Interviewer: How does an antibody grip a surface that mixes lysines and glutamates with aromatic rings, small hydroxyl groups and exposed backbone? That is the problem at this site on the divalent-cation tolerance protein CutA.

The target sequence is: MRYIFVYITIPTKKEAEKIAKHLLKKHLIACANIFPVGSFYWWKNEIEKSREFVLIGKTVEKNYARIAGEVEKIHSYSTPCVVKLPAEFNKNFGRWLIGEINR

The starting antibody Fv is: VH: QVQLVQSGAEVKKPGSSVKVSCKASGYTFTDHILSWVRQAPGQGLEYLGIIIPKIDLENYNEKFKGRVTITADKSTSTAYMELSSLRSEDTAVYYCARNDYSGGLGWGPGAVWGQGTMVTVSS VL: DVVMTQSPLSLPVTLGQPASISCRSSQSLVDRGGKTELYWFQQRPGQSPRRLIYKVSNLDSGVPDRFSGSGSGTDFTLKISRVEAEDVGVYYCMQSVKRPHTFGQGTKLEIK

Predicted structure:
Amino acid sequence: MRYIFVYITIPTKKEAEKIAKHLLKKHLIACANIFPVGSFYWWKNEIEKSREFVLIGKTVEKNYARIAGEVEKIHSYSTPCVVKLPAEFNKNFGRWLIGEINR
Amino acid sequence: QVQLVQSGAEVKKPGSSVKVSCKASGYTFTDHILSWVRQAPGQGLEYLGIIIPKIDLENYNEKFKGRVTITADKSTSTAYMELSSLRSEDTAVYYCARNDYSGGLGWGPGAVWGQGTMVTVSS
Amino acid sequence: DVVMTQSPLSLPVTLGQPASISCRSSQSLVDRGGKTELYWFQQRPGQSPRRLIYKVSNLDSGVPDRFSGSGSGTDFTLKISRVEAEDVGVYYCMQSVKRPHTFGQGTKLEIK
Repeated sequence: MRYIFVYITIPTKKEAEKIAKHLLKKHLIACANIFPVGSFYWWKNEIEKSREFVLIGKTVEKNYARIAGEVEKIHSYSTPCVVKLPAEFNKNFGRWLIGEINR
Repeated sequence: QVQLVQSGAEVKKPGSSVKVSCKASGYTFTDHILSWVRQAPGQGLEYLGIIIPKIDLENYNEKFKGRVTITADKSTSTAYMELSSLRSEDTAVYYCARNDYSGGLGWGPGAVWGQGTMVTVSS
Repeated sequence: DVVMTQSPLSLPVTLGQPASISCRSSQSLVDRGGKTELYWFQQRPGQSPRRLIYKVSNLDSGVPDRFSGSGSGTDFTLKISRVEAEDVGVYYCMQSVKRPHTFGQGTKLEIK
């Protein structure tokens, strides 16, 4: 079983929490972490900075495509960022994770 | 066929509230985002806010600070916009509009519009 | 708020002639996915708005190909190659890159 994090950038804490709850209710992720970030990117020949939030969902690779599809339907950005990152978990946490996404 | 059917015209006194409905049909209600836009007589279009029904998330134009409330009832596929503490300058046609997902280019606003609801605020 | 400025605000055109409407934004409309969030709407007299063009240059289904959109960054143009009687109405540009979403003032197209 290949474990992943999904990494999703979101403009507000409220939206991040709502997306996390949605993915948990669908059993697409086992748990979520949410933290603020500073984002830097080019805008009009200048580097702009903004405050955003990251949602990390802990799950398996086979759920990635469905997670990305769900997020695209509910994210307030027209083009949301949804990244999968390979992960390994300690044995007992991985077993718990598999149990949660198969509920 | 996708349709947004709004409630009928309203005449209101200053200081009261109005609640406009937008009944959606022809698609899965929770698969799309709805927005509210108004147009005062002889004026341009003004954004009020959005709702994402699938996650009960709404966002408002700060200009309306605390006077606008946007909700959705998933069981009836109906969105609502309530504007409180009405003033004469709130006289406008109020529209609901739905997004689409244009060929994998991400979502785009205003793909489908309701017929509009005239709200007249007069003493 | 992102300010959307249209010119002209009134556009009398002879039937069969081309028309061009300019829209300028106070900020770039390019999102971080590389998409430009600029839309054109038509509002015929007494009707709801209708989207003509999404993301700068993509024609919506059922919109005649005499309509086209172009531009980048902050400067955008809607063109009608041959104006027909049914094109009478008000045209709005709109951005959705930043909240609140904002519209231009509108350009009233009339047949002279």

Designer: Its heavy chain meets the target's helices around Lys18 and Ile74, while its light chain reaches Trp43 and the loop carrying Ser78. Numbering is sequential along each chain, and antibody residues are marked heavy or light. All structures and outcomes here are computed predictions about the interface, not measurements.

Interviewer: What comes of heavy asparagine 99 to aspartate, light valine 97 to leucine and light lysine 98 to arginine?

Designer: Heavy Asn99 has no stable contact, light Val97 grazes the target's Trp43, and light Lys98 forms a salt bridge with Glu48. The variant is predicted to weaken binding, so the start remains our reference, the best design so far. No reliable pose emerges to explain why.

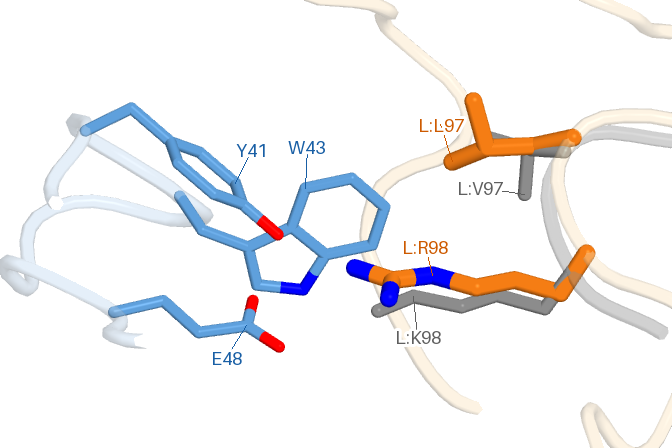
Light lysine 98 to arginine and valine 97 to leucine are overlaid on the reference pose near Tyr41, Trp43 and Glu48, with old side chains gray, new ones orange and target residues blue. Dashes in these pictures mark polar contacts in a single prediction; some don't hold up in repeat predictions, and the text doesn't count them.

Interviewer: And heavy isoleucine 33 to arginine, light valine 97 to leucine and light histidine 101 to tryptophan?

Designer: Heavy Ile33 brushes the target's His75, light Val97 brushes Trp43, and light His101 has no lasting partner. Together the mutations are predicted to boost binding, and all enter the reference. Heavy Arg33 hydrogen-bonds to the backbone of Lys73 and His75, light Leu97 rests against Trp43, and light Trp101 stays unengaged. Heavy Trp107 replaces heavy Tyr101 at Lys73, giving up its bond to the Tyr77 backbone. Arginine suits exposed carbonyls, which may help, though its effect is not isolated.

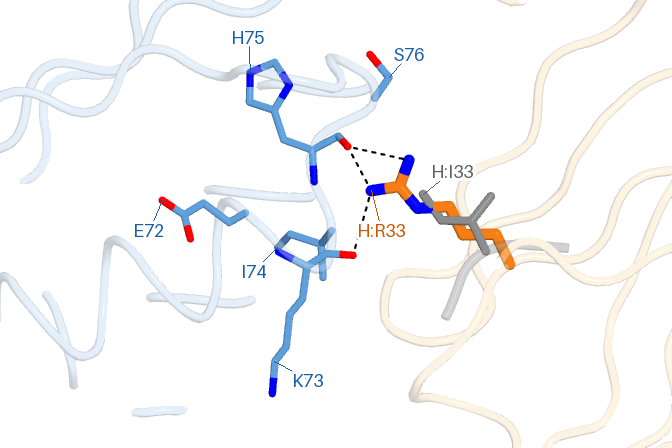
Heavy isoleucine 33 to arginine is shown beside target residues Glu72 through Ser76.

Interviewer: What about light valine 30 to tyrosine, arginine 32 to glycine and glutamate 37 to tyrosine?

Designer: Light Val30 skims Trp43, light Arg32 lies against Tyr41 and pairs with Glu52, and light Glu37 hydrogen-bonds to Ser78. This variant is far less likely to bind, by the model, and is dropped. Its placement is uncertain, but glycine cannot supply arginine's charge or packing, a plausible cost.

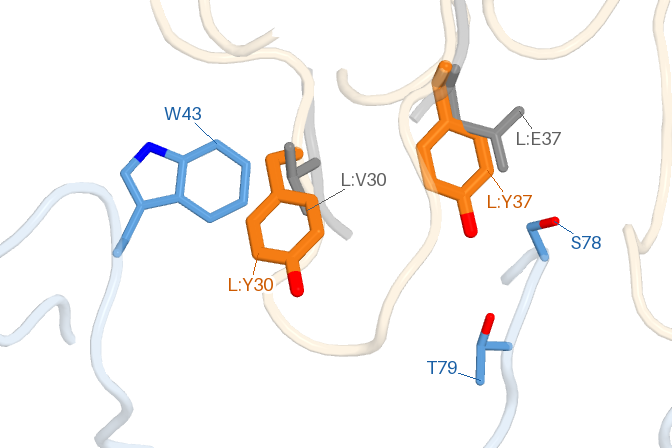
Light glutamate 37 to tyrosine and valine 30 to tyrosine are overlaid on the reference pose near target Trp43, Ser78 and Thr79.

Interviewer: Suppose we take heavy leucine 57 to arginine, heavy glutamate 58 to alanine and light arginine 32 to histidine.

Designer: Heavy Leu57 covers the target's Lys14, Glu15 and Lys18, heavy Glu58 pairs with Lys14, and light Arg32 meets Tyr41 and Glu52. Binding is predicted to diminish sharply, so the reference stands. There is no dependable pose, but I suspect the cost of disrupting salt bridges and putting positive charge beside lysines.

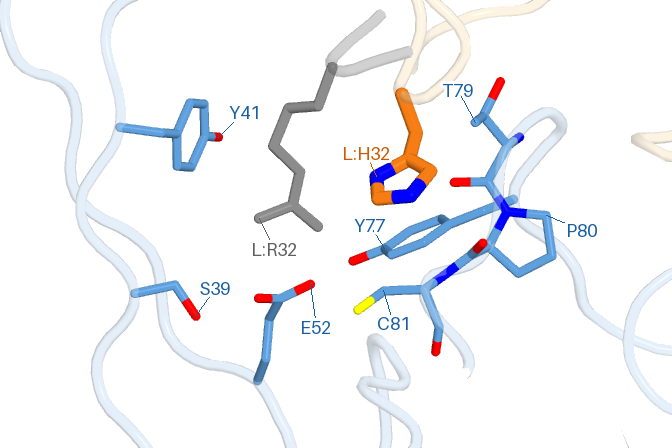
Light arginine 32 to histidine is overlaid on the reference pose near target Tyr41 and Glu52.

Interviewer: How do heavy proline 53 to isoleucine, light lysine 35 to asparagine and light lysine 98 to glutamine fare?

Designer: In this reference, only light Lys35 among them reaches the target, grazing Ser78 and Thr79. The set is predicted to be harmless but offers no gain and is left behind. Light Asn35 still grazes Thr79, heavy Tyr101 replaces heavy Trp107 at Lys73, and light Arg32 leaves Tyr41. The mutated side chains probably contribute little directly.

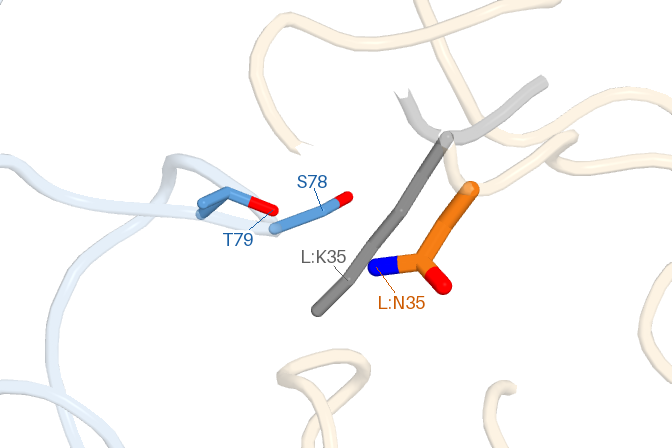
Light lysine 35 to asparagine appears beside target Ser78 and Thr79.

Interviewer: And light serine 28 to tryptophan, glycine 33 to threonine and lysine 35 to serine?

Designer: Light Ser28 sits against Trp43, while the other two skim the target's loop around Thr79. Predicted binding is about unchanged, and the reference stays. Light Trp28 spans Trp43 and Lys44, light Thr33 meets Thr79, and heavy Lys54 pairs with Glu70 but nears the like-charged Lys73. Heavy Arg33 and Trp107 lose their bonds to Lys73, so gains and losses may cancel.

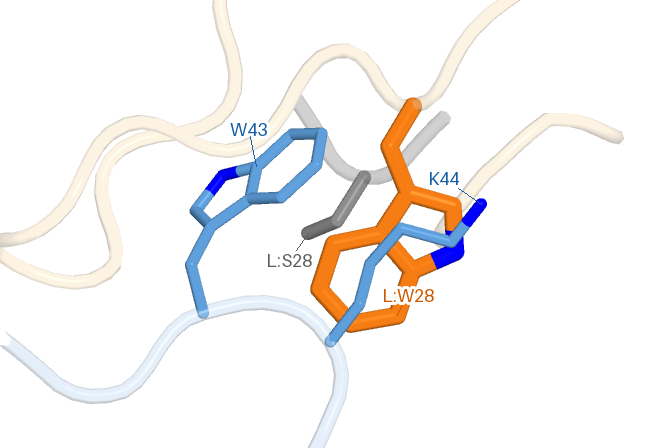
Light serine 28 to tryptophan appears beside target Trp43 and Lys44.

Interviewer: What follows from heavy arginine 33 to leucine, heavy tryptophan 107 to histidine and light lysine 35 to glutamine?

Designer: The two heavy residues hydrogen-bond to the target backbone across Glu72, Lys73 and His75, while light Lys35 brushes Ser78 and Thr79. The combination is predicted to be very harmful and is discarded. No trustworthy pose results, though leucine's side chain cannot donate hydrogen bonds and histidine may lack tryptophan's reach.

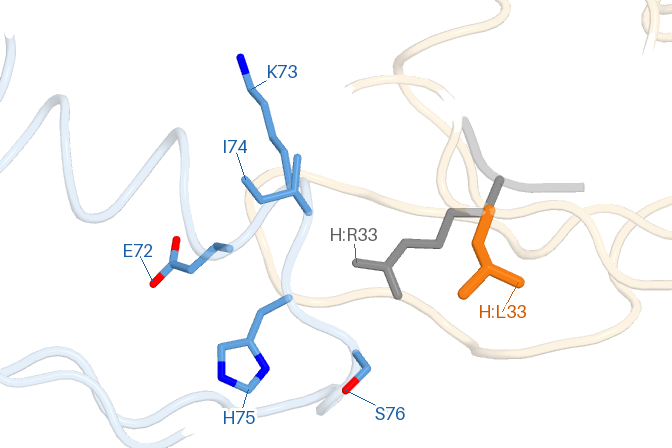
Heavy arginine 33 to leucine is shown with target residues Glu72 through Ser76.

Interviewer: How about light arginine 32 to proline with light leucine 97 to tyrosine?

Designer: Light Arg32 engages Tyr41 and Glu52, and light Leu97 leans on Trp43. The pair is predicted to weaken binding greatly and is not kept. The geometry is unresolved, but proline removes the charge and may distort the loop. Each variant replacing light Arg32 fares badly, though always alongside other mutations.

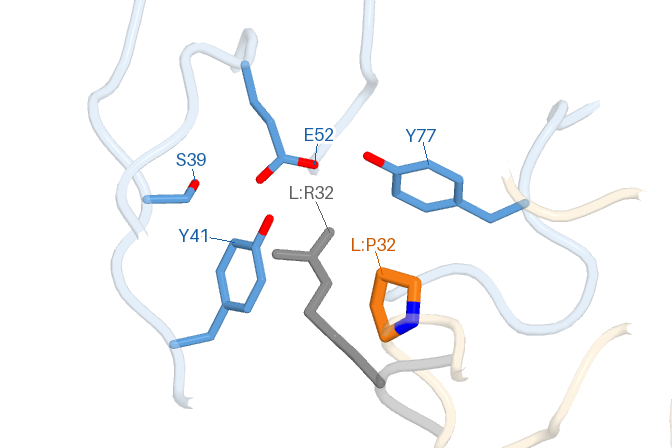
Light arginine 32 to proline is shown near target Tyr41 and Glu52.

Interviewer: What does light serine 28 to tryptophan do alone?

Designer: The serine contacts the target's Trp43. This mutation is predicted to strengthen binding and joins the reference. Light Trp28 lies against both Trp43 and Lys44, probably because its broad ring can cover an aromatic neighbor and a lysine's hydrocarbon stem together. Here the credit belongs to one mutation.

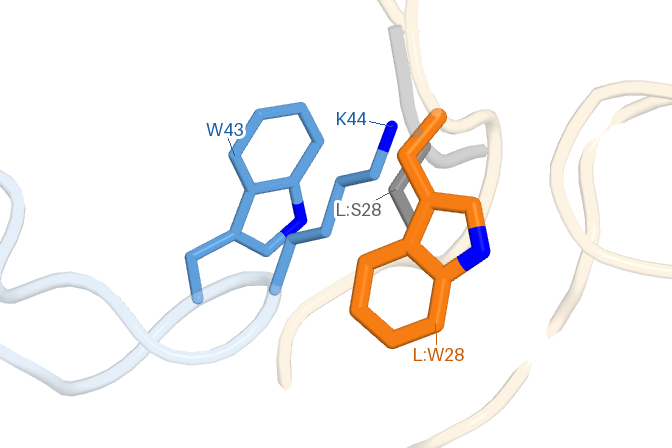
Light serine 28 to tryptophan is drawn with target Trp43 and Lys44.

Interviewer: And heavy arginine 33 to lysine with light leucine 97 to alanine?

Designer: Heavy Arg33 bonds to the backbone of Lys73 and His75, and light Leu97 now only grazes Trp43. By the model, the variant is less likely to bind, so both residues stay. Heavy Lys33 retains only the His75 bond, light Ala97 loses touch, and light Asp31 loses its bond to Thr79. Positive charge alone may not replace arginine's branched array of donors.

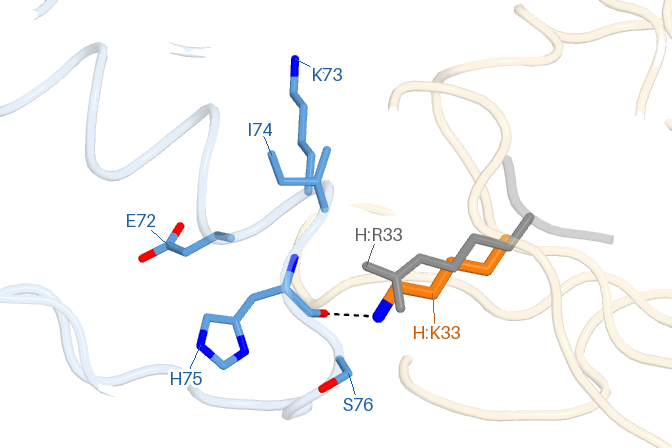
Heavy arginine 33 to lysine appears beside target residues Glu72 through Ser76.

Interviewer: What of heavy tryptophan 107 to tyrosine and light glutamate 37 to tyrosine?

Designer: Heavy Trp107 lies along the target's Lys73 and bonds to its backbone, while light Glu37 bonds to Ser78. These mutations are predicted to diminish binding severely, leaving the reference unchanged. Either tyrosine might fit poorly, but without a credible pose I cannot separate them.

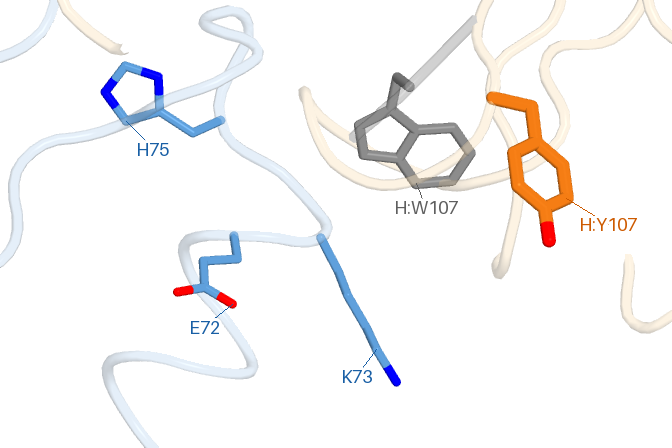
Heavy tryptophan 107 to tyrosine is overlaid on the reference pose near target Glu72, Lys73 and His75.

Interviewer: Consider heavy leucine 57 to tryptophan, heavy tryptophan 107 to threonine and light tryptophan 28 to alanine.

Designer: Heavy Leu57 covers Lys14, Glu15 and Lys18, heavy Trp107 holds Lys73, and light Trp28 spans Trp43 and Lys44. The variant is predicted to be highly harmful and is set aside. Its pose is uncertain, although removing two large rings while crowding the helix could account for the loss.

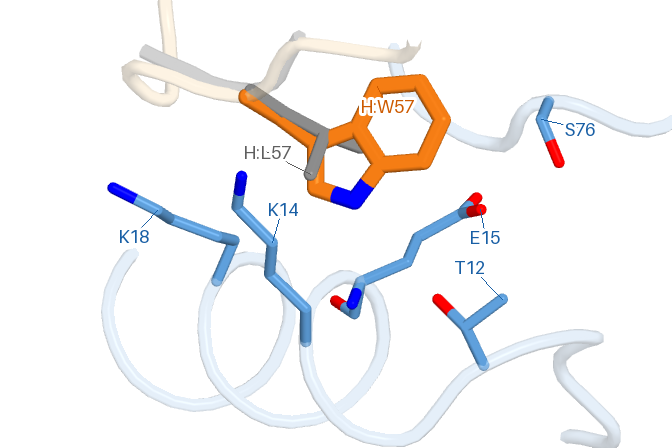
Heavy leucine 57 to tryptophan is overlaid on the reference pose near target Lys14, Glu15 and Lys18.

Interviewer: And light tryptophan 28 to alanine by itself?

Designer: That ring rests on the target's Trp43 and Lys44. Removing it is predicted to weaken binding, so tryptophan stays. Light Ala28 keeps Lys44 but loses Trp43, which suggests that a broad side chain is useful here.

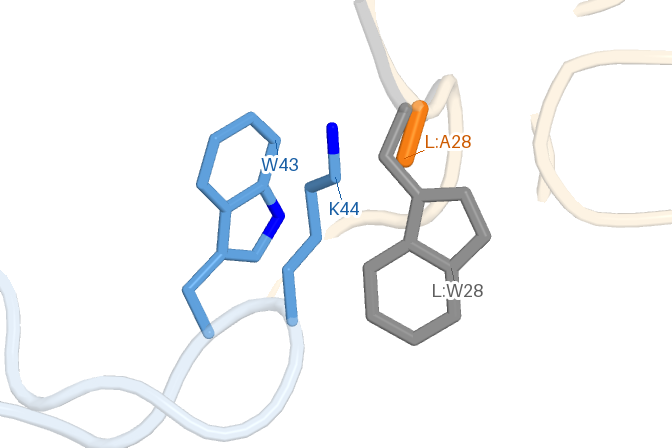
Light tryptophan 28 to alanine is shown beside target Trp43 and Lys44.

Interviewer: What happens with light tryptophan 28 to serine and light arginine 99 to tyrosine?

Designer: Light Trp28 covers Trp43 and Lys44, and light Arg99 just reaches Glu15 and Ser76. The model makes this variant much less likely to bind, and it is dropped. Light Ser28 still meets both partners and light Tyr99 grazes Ser76, so the contacts do not explain so large a loss.

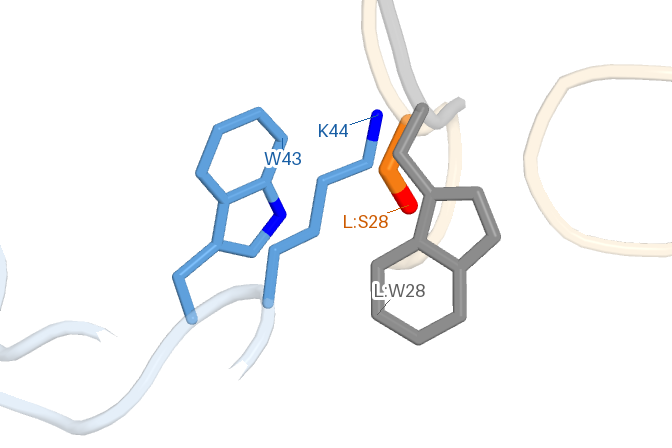
Light tryptophan 28 to serine appears with target Trp43 and Lys44.

Interviewer: How about heavy arginine 33 to phenylalanine with heavy asparagine 99 to aspartate?

Designer: Heavy Arg33 bonds to the backbone of Lys73 and His75, whereas heavy Asn99 has no regular partner. The pair is predicted to diminish binding and is not adopted. Heavy Phe33 settles against Ile74, and heavy Asp99 remains unengaged. Packing seems a poor substitute for those hydrogen bonds, though the aspartate may also cost something.

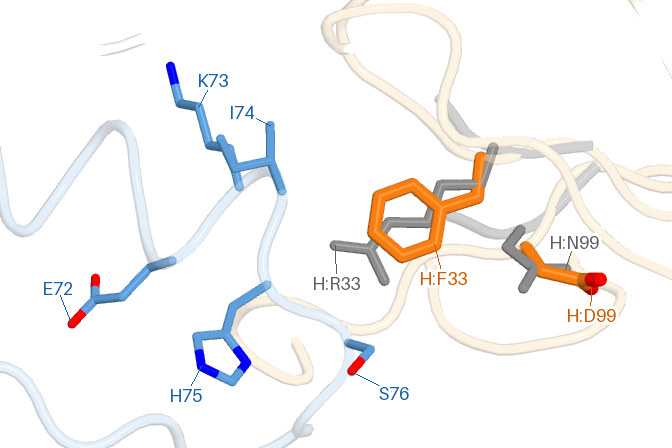
Heavy arginine 33 to phenylalanine and asparagine 99 to aspartate are drawn with target residues Glu72 through Ser76.

Interviewer: And heavy isoleucine 52 to methionine, heavy isoleucine 55 to tyrosine and light glycine 33 to serine?

Designer: Heavy Ile52 brushes Ile74, heavy Ile55 nestles among Lys18, His22 and Ile74, and light Gly33 skims Thr79. Binding is predicted to weaken drastically, so the reference holds. No clear pose is available, but tyrosine may be too bulky for that space between the target's helices.

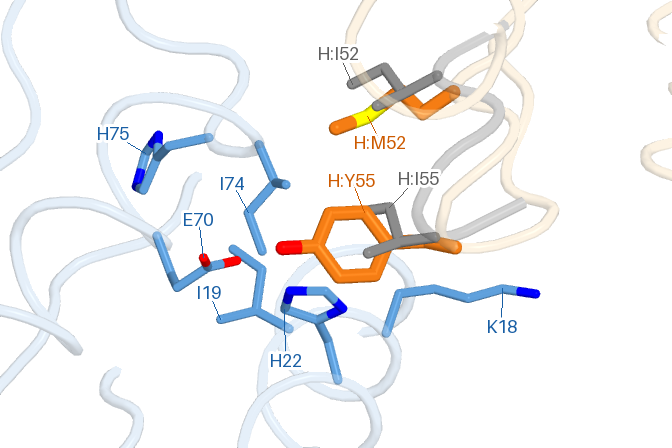
Heavy isoleucine 55 to tyrosine and isoleucine 52 to methionine are overlaid on the reference pose near target Lys18, His22 and Ile74.

Interviewer: What comes of heavy proline 53 to isoleucine with light glutamate 37 to leucine?

Designer: Heavy Pro53 has no persistent contact, and light Glu37 hydrogen-bonds to Ser78. The pair is predicted to be helpful, and both carry forward. Light Leu37 rests against Ser78, while heavy Ile53 stays off the target. Leucine may avoid the cost of partly burying a charge, though an effect of heavy Ile53 on loop shape is also possible.

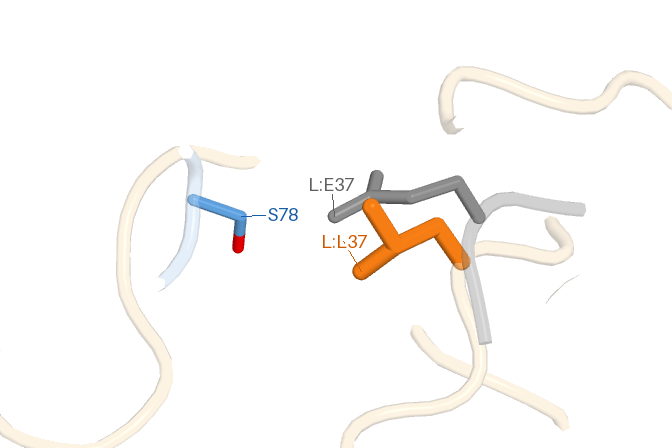
Light glutamate 37 to leucine is shown beside target Ser78.

Interviewer: And heavy glycine 103 to lysine, heavy glycine 108 to lysine and light arginine 99 to histidine?

Designer: Neither glycine engages the target consistently, and light Arg99 only grazes Ser76. The set is predicted to boost binding and becomes the reference. None of the new side chains makes a stable contact, although light Lys35 gains a hydrogen bond to the Ser78 backbone. The benefit may be indirect, and no single mutation can claim it.

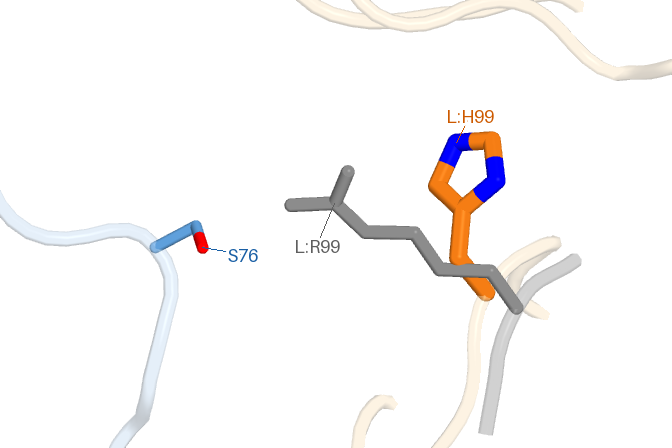
Light arginine 99 to histidine appears near target Ser76.

Interviewer: Which design is best overall?

Designer: That one, which is predicted to bind far better than the start, with moderate confidence in its interface. It carries heavy Arg33, Ile53, Lys103 and Lys108, and light Trp28, Leu37, Leu97, His99 and Trp101.

Its sequence is: VH: QVQLVQSGAEVKKPGSSVKVSCKASGYTFTDHRLSWVRQAPGQGLEYLGIIIIKIDLENYNEKFKGRVTITADKSTSTAYMELSSLRSEDTAVYYCARNDYSKGLGWKPGAVWGQGTMVTVSS VL: DVVMTQSPLSLPVTLGQPASISCRSSQWLVDRGGKTLLYWFQQRPGQSPRRLIYKVSNLDSGVPDRFSGSGSGTDFTLKISRVEAEDVGVYYCMQSLKHPWTFGQGTKLEIK

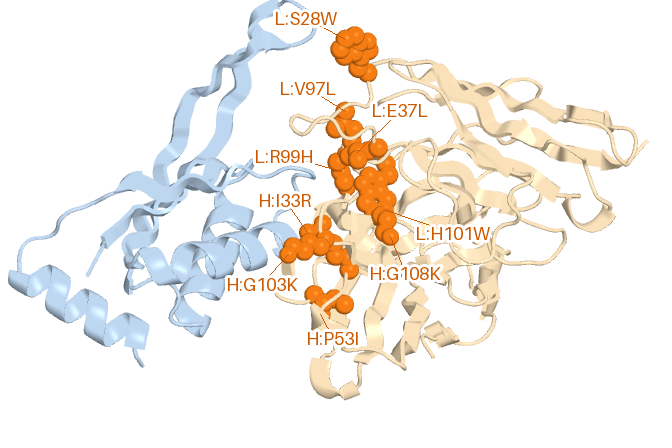
The whole final complex shows the target in pale blue and the antibody in pale orange, with side chains that differ from the start as orange spheres.

Interviewer: So what does this target want from a binder?

Designer: The predictions favor hydrogen-bond donors facing the backbone of Lys73 and His75, supplied by heavy Arg33 and Trp107. Against the helices they favor aliphatic side chains, heavy Ile52, Ile55 and Leu57, with acidic heavy Glu58 beside Lys14.

On the light chain, they favor a broad ring at position 28 and arginine at 32, although in the best design these retain only their packing against Lys44 and Tyr41, respectively. Polar light Asp31 and Lys35 bond to Ser78 and Thr79, and leucine appears acceptable nearby at light position 37.

They argue against shrinking light Trp28. Less certainly, because those mutations come in groups, they disfavor replacing heavy Arg33, heavy Trp107 or light Arg32, and placing large aromatic rings at heavy positions 55 and 57 or light positions 37, 97 and 99.